Fitting a nanobody to a Cro/C1-type helix-turn-helix protein

The site on this Cro/C1-type HTH DNA-binding domain-containing protein mixes charged groups, amides and greasy side chains along helices and their connecting loops. A binder has to cover the greasy parts while replacing the hydrogen bonds that the polar parts would otherwise make with water.

The target sequence is MGDLNRKICDYVATEWIGETQAKTEFALNHNIDEKTARRIYNDKNYTITLYTLNKICEARNIKLSEFFKLLDL

The starting nanobody is QVQLVESGGGLVQAGGSLRLSCAASGFSITNAGAYWYRQAPGKEREWVAAINPIGDTTRYADSVKGRFTISRDNAKNTVYLQMNSLKPEDTAVYYCNVNSLPIRGPAINYWGQGTQVTVSA

Co-folded model of the target and the binder:
Amino acid sequence: MGDLNRKICDYVATEWIGETQAKTEFALNHNIDEKTARRIYNDKNYTITLYTLNKICEARNIKLSEFFKLLDL
Amino acid sequence: QVQLVESGGGLVQAGGSLRLSCAASGFSITNAGAYWYRQAPGKEREWVAAINPIGDTTRYADSVKGRFTISRDNAKNTVYLQMNSLKPEDTAVYYCNVNSLPIRGPAINYWGQGTQVTVSA
């Protein structure tokens, strides 16, 4: 469903990136490229891949299943 | 109690080398990105180097590329900055910054108090 992608990207943008973390720092910290971090934050049409989401979750030391529980899904 | 303590600064002649250390206590740096910044008198703080949590990706400001090396030893909970071929322009207070990545909420930024590096001509 299209709303699932927005829920994921909005969670990452709001809860993990927030207002204060530079997208270059977020990208380095989570082993993704800066363009991807900027798209998660700024591009409502961006569709995240499971590969990218898994890299972000690995850096946060949680499994994908645990991430979806954070979203109440 | 969370703390970052920089050490290894001092006075060195141009062309010399220093190794800065940033020791963390009260939390683990294993899941944290680490950064060095510097601030010269009368100037804004500027980014110098960065290393990802795994340690396999590093970034450098153009002004230090090829002369400085950031590294980490997660077992010792410590980040390093090896500074070679030092120039008077490198004179600054050097600050360690660590981005801790909690499961909930944004990265928590920890800063050290800084260590002075002075490079004489």

All structures and outcomes here are computed, not measured, so each effect on binding is only a prediction model's plausible guess. Numbering runs sequentially along each chain, without an antibody scheme. Every mutation is in the binder, and each design is compared with the baseline, the best design so far, which at first is the starting nanobody.

What does I51L/I54N/L101S/R104Q do? In the binder's CDR2, Ile51 and Ile54 graze target Leu28 and Asn31, respectively. In CDR3, Leu101 nestles among target Asn29, His30, Ala59 and Arg60, and Arg104 lies against target Leu70. The calculation strongly disfavors this design and finds no reliable placement for it. Putting a small, polar serine in leucine's place may be costly, but the mutations cannot be judged separately.

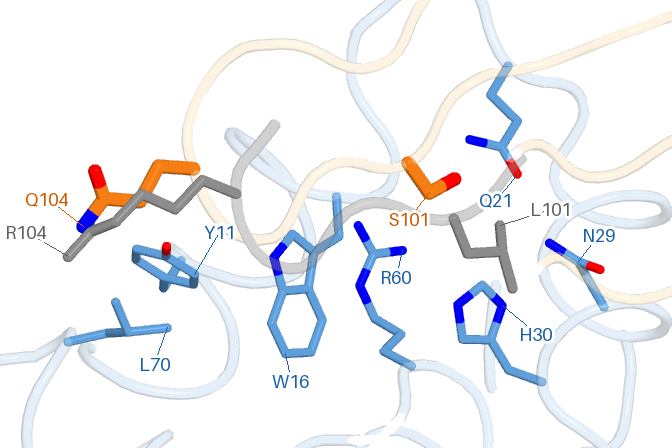
L101S and R104Q near target Asn29, His30, Arg60 and Leu70, with old side chains gray, new ones orange and target residues blue, as in all the close-ups. Throughout, dashed lines are the polar contacts of just the one model drawn; the text follows the consensus of the predictions, so the two can differ.

How does N31Y/N99S/L101F/P106L fare? Binder Asn31, in CDR1, brushes target Ala59 and Asn61. In CDR3, Asn99 hydrogen-bonds to target Asn29, Leu101 sits as before, and Pro106 skims target Glu15, Trp16, Ile17 and Arg60. This combination is heavily disfavored, and its docking is uncertain. Serine may be too short to reach target Asn29, though any of the other mutations could be responsible.

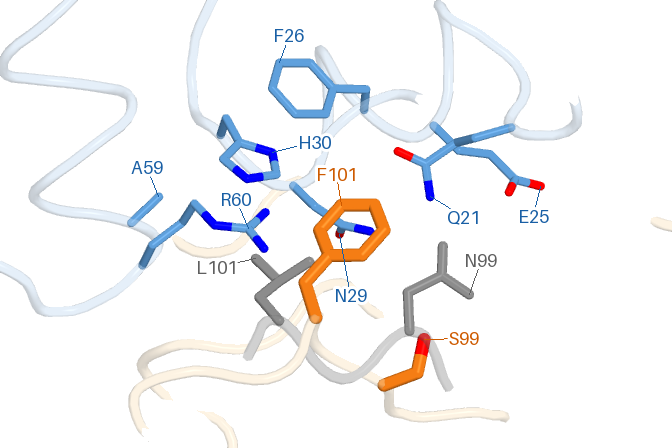
L101F and N99S near target Glu25, Asn29, His30, Ala59 and Arg60.

What about N31R/I103L/R104S/A107M? Binder Asn31 and Arg104 have the contacts just described. In CDR3, Ile103 touches target Ile62 and bonds through its backbone to target Trp16, while Ala107 lightly meets target Trp16, Gln21 and Arg60. The design is disfavored by a wide margin. Without a trustworthy model of the complex, the cause remains open.

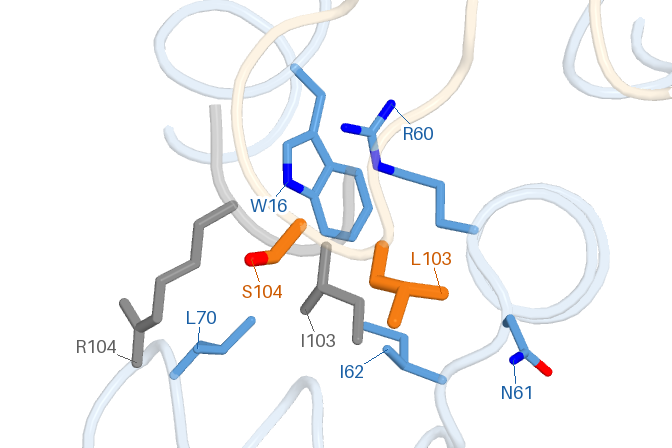
I103L and R104S near target Trp16, Arg60, Ile62 and Leu70.

What happens with N99Q alone? This lengthens the CDR3 amide that hydrogen-bonds to target Asn29 by one methylene group. The calculation strongly favors it, and it becomes the baseline. Gln99 keeps the bond to Asn29 and adds bonds to target Gln21 and Glu25. An amide can both donate and accept hydrogen bonds, and the extra length probably brings it within reach of this whole polar cluster.

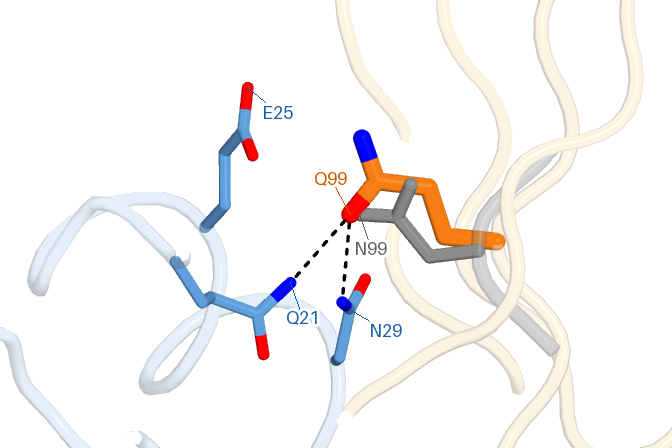
N99Q with target Gln21, Glu25 and Asn29.

Does T57I matter? Binder Thr57, in CDR2, rests against target Leu28. The calculation is essentially indifferent, so threonine stays. Isoleucine touches the same leucine, which suggests that a greasier side chain adds little to what threonine already supplies.

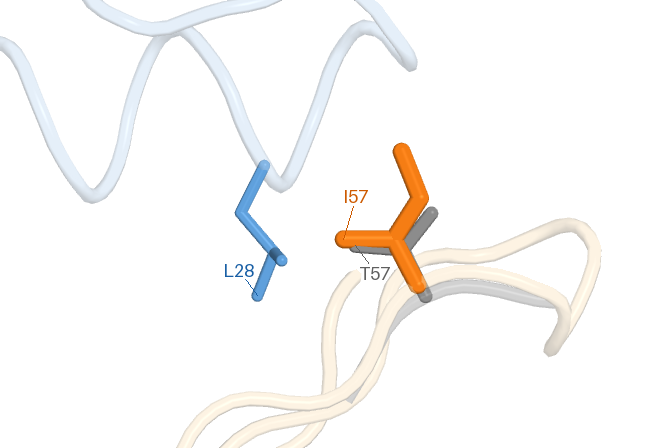
T57I beside target Leu28.

And I51V, in the same loop? Binder Ile51 makes only glancing contact with target Leu28. The result is about level with the baseline, which is kept. Valine grazes Leu28 too, while the contact between binder Thr57 and that leucine drops out. Neither position seems to bear much of the load.

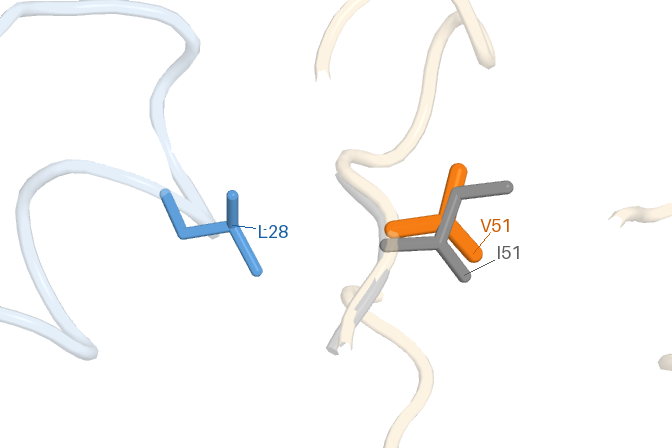
I51V beside target Leu28.

What follows from P53W? Binder Pro53, in CDR2, leans on target Asn29. This mutation is favored by the calculation and joins the baseline. Trp53 lies against target Glu58 and Ala59, and binder Asn31 now hydrogen-bonds to the backbone of both. The broad indole ring probably covers this stretch of helix and helps seat the neighboring CDR1 against it.

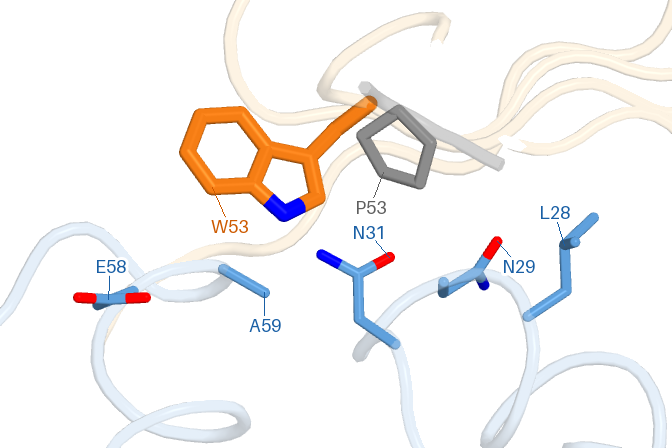
P53W with target Leu28, Asn29, Asn31, Glu58 and Ala59.

What does P102Y do in CDR3? Binder Pro102 hydrogen-bonds to target Arg60 through its backbone. The mutation is neither favored nor disfavored to any real extent, and proline remains. Tyrosine keeps that bond, as suits an interaction that does not use the side chain. Binder Asn31 loses its bond to target Glu58, at little apparent cost.

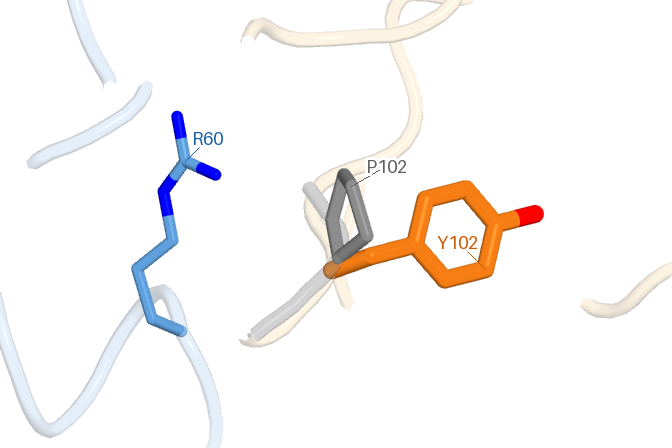
P102Y beside target Arg60.

How does Y35F compare? Binder Tyr35, in CDR1, lies against target Glu25 and Leu28 and hydrogen-bonds to the Glu25 backbone and to Asn29. The calculation comes down heavily against the mutation. Phenylalanine touches all of these residues but forms neither bond. Elsewhere, binder Asn31 and Trp53 lose contact with target Glu58, and binder Thr57 with target Leu28. Since only a hydroxyl has been removed, that group likely helps fix the position of the whole nanobody.

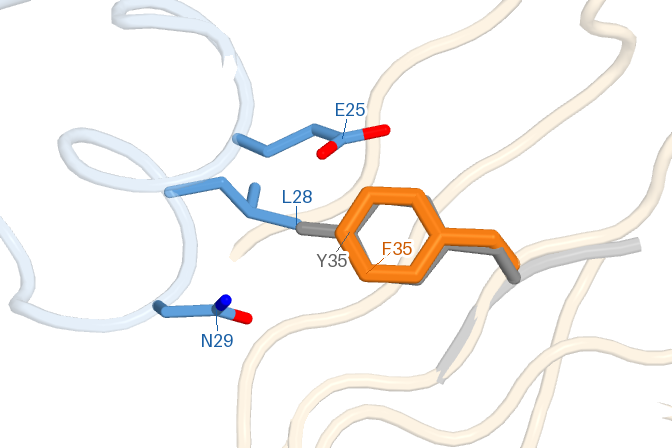
Y35F with target Glu25, Leu28 and Asn29.

What comes of A50P/N52S/T57R/I103L? In the binder's CDR2, Ala50 grazes target Leu28, Asn52 and Thr57 rest against it, and Asn52 also hydrogen-bonds to target Asn31. Binder Ile103 has its backbone bond to target Trp16. The set is strongly disfavored, with no dependable binding arrangement. Proline could distort the strand leading into CDR2, or serine could fall short of target Asn31, but neither idea is tested alone.

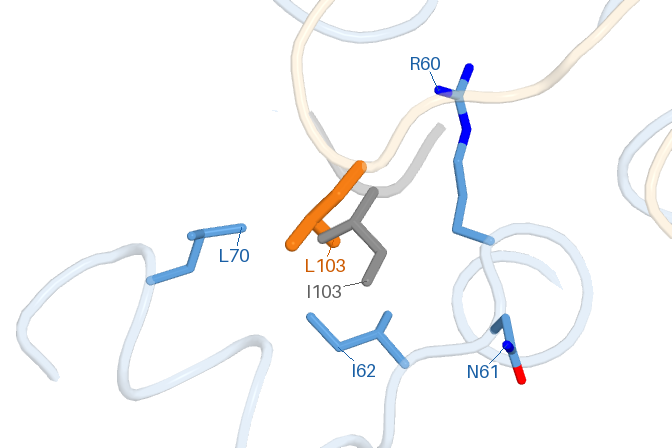
I103L near target Arg60, Asn61, Ile62 and Leu70.

What if W53R puts a positive charge where the binder's tryptophan covers target Glu58 and Ala59? The calculation sharply disfavors it. Arginine hardly meets either residue, and binder Asn31 loses its bonds to their backbone. Despite the nearby glutamate, this spot appears to reward a broad ring over a flexible, charged chain.

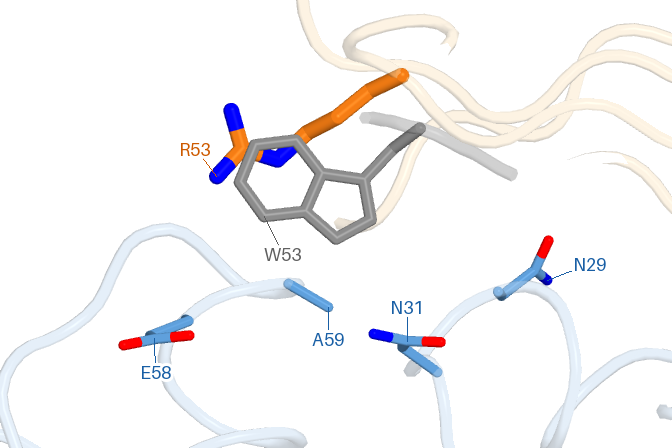
W53R with target Asn29, Asn31, Glu58 and Ala59.

Where does G105N lead? Binder Gly105, in CDR3, makes a backbone hydrogen bond to target Arg60. This design is much less favored than the baseline. The bond survives and binder Pro106 even gains contact with target Glu15, so the contacts do not explain the result. The loop may depend on glycine's small size or flexibility.

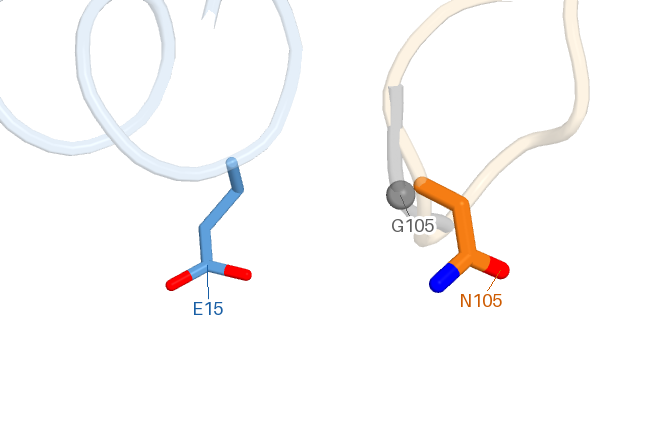
G105N near target Glu15.

What is the effect of N31H/A34L/I54T/P102Y? Binder Asn31 bonds to the backbone of target Glu58 and Ala59, and Ala34, also in CDR1, has no lasting contact with the target. Binder Ile54 grazes target Asn31, and Pro102 has its backbone bond to target Arg60. The calculation favors the combination, and all four mutations enter the baseline.

Binder His31 keeps the backbone bonds and also rests against target Asn61. Binder Thr54 hydrogen-bonds to target Asn31, plausibly suiting that amide better than a hydrocarbon does, and binder Tyr35 gains close contact with target Asn29. Leu34 stays off the interface, and Tyr102 retains the bond to target Arg60. P102Y was neutral alone, so the others probably contribute, but none can be singled out.

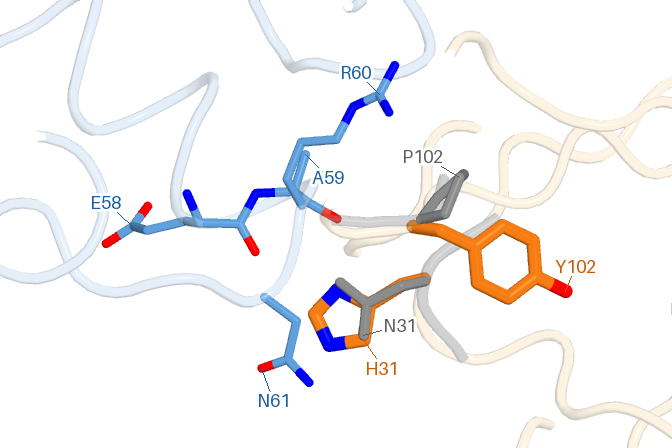
N31H and P102Y with target Glu58, Ala59, Arg60 and Asn61.

How does CDR3 respond to L101F/I103V/G105R/P106R? Binder Leu101 sits among target Asn29, His30, Ala59 and Arg60, and Ile103 touches target Ile62 and bonds to Trp16. Binder Gly105 bonds to target Arg60, and Pro106 skims the surface around target Trp16. The design is strongly disfavored by the calculation. Phe101 keeps leucine's partners and Val103 still touches Ile62, but the backbone bonds from positions 103 and 105 vanish, as does the bond from binder Gln99 to target Gln21. Arg105 only brushes the target and Arg106 makes no steady contact. Together the mutations probably reshape the loop.

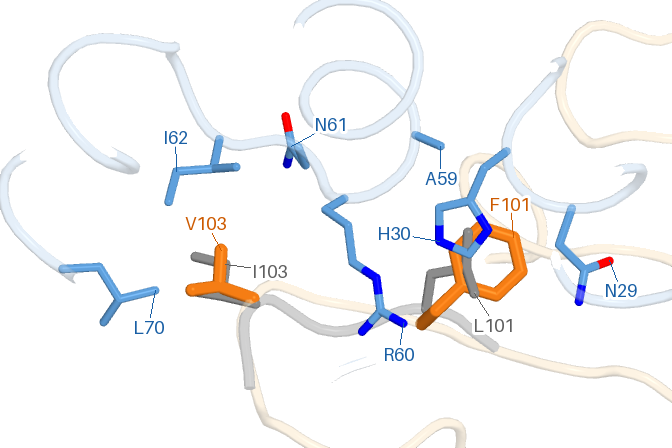
L101F and I103V with target Asn29, His30, Ala59, Arg60 and Ile62.

What does N52H/T54E/Y102F/I103L bring? Binder Asn52 and Thr54 both hydrogen-bond to target Asn31, and Asn52 also lies against it and target Leu28. Binder Tyr102 and Ile103 bond through their backbones to target Arg60 and Trp16, with Ile103 also touching Ile62. The calculation strongly disfavors this design and cannot place it with confidence. Changing both partners of target Asn31 is one possible cause. I103L also appears in other disfavored sets, but never alone.

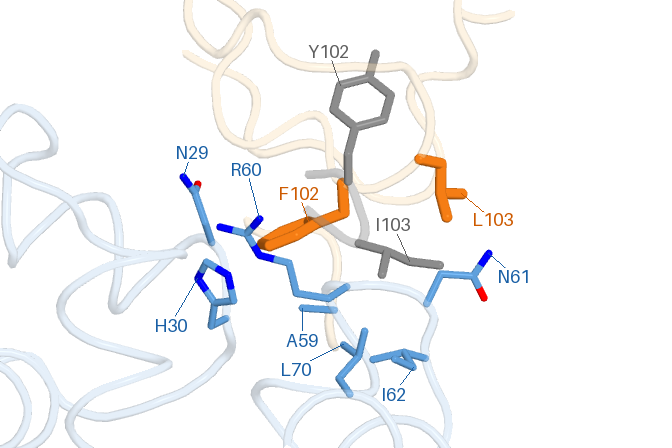
I103L and Y102F, laid onto the baseline's pose, near target His30, Arg60, Ile62 and Leu70.

What does Y35Q do? Binder Tyr35 lies across target Glu25, Leu28 and Asn29, bonding to the Glu25 backbone and to Asn29. The mutation is disfavored by a large margin. Glutamine only grazes Glu25, and the binder's framework residue Tyr37 loses its own hydrogen bond to that glutamate. Taken with Y35F, this suggests that the position needs both a ring and a hydroxyl held at its tip.

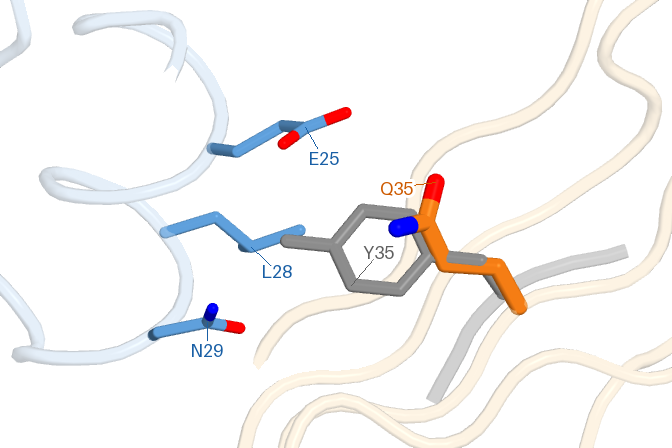
Y35Q with target Glu25, Leu28 and Asn29.

The best design overall carries N31H/A34L/P53W/I54T/N99Q/P102Y. The calculation strongly favors it over the starting nanobody and models its interface with confidence.

Its sequence is QVQLVESGGGLVQAGGSLRLSCAASGFSITHAGLYWYRQAPGKEREWVAAINWTGDTTRYADSVKGRFTISRDNAKNTVYLQMNSLKPEDTAVYYCNVQSLYIRGPAINYWGQGTQVTVSA

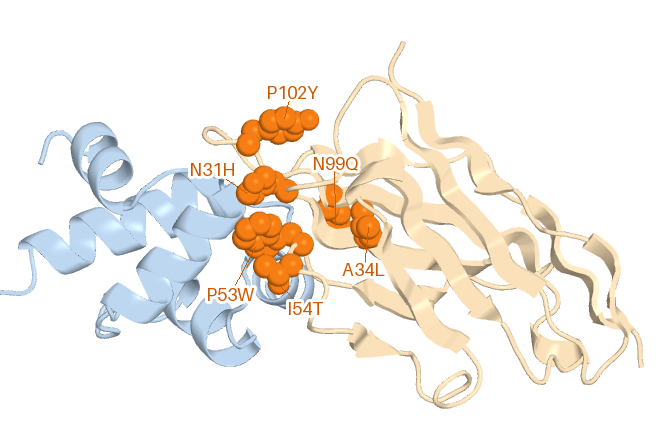
The final complex, with the target pale blue, the binder pale orange and the side chains that differ from the start as orange spheres.

The predictions favor a binder that meets target Gln21, Glu25 and Asn29 with well-placed hydrogen bonds. Tyrosine at binder position 35 and glutamine at 99 have the clearest support, and Tyr37 adds a bond to Glu25. Over target Glu58 and Ala59, they favor tryptophan at binder position 53, with residue 31 bonding to the target backbone. Small polar side chains at binder positions 52 and 54 suit target Asn31, though that evidence comes only from combined mutations.

In the favored designs, CDR3 keeps Leu101 and Ile103 for nonpolar contact and Gly105 in a loop whose backbone bonds to target Trp16 and Arg60. Binder positions 51, 57 and 102 tolerate the single mutations tried. The predictions argue against giving up either the ring or the hydroxyl of Tyr35, putting arginine at 53, or replacing Gly105.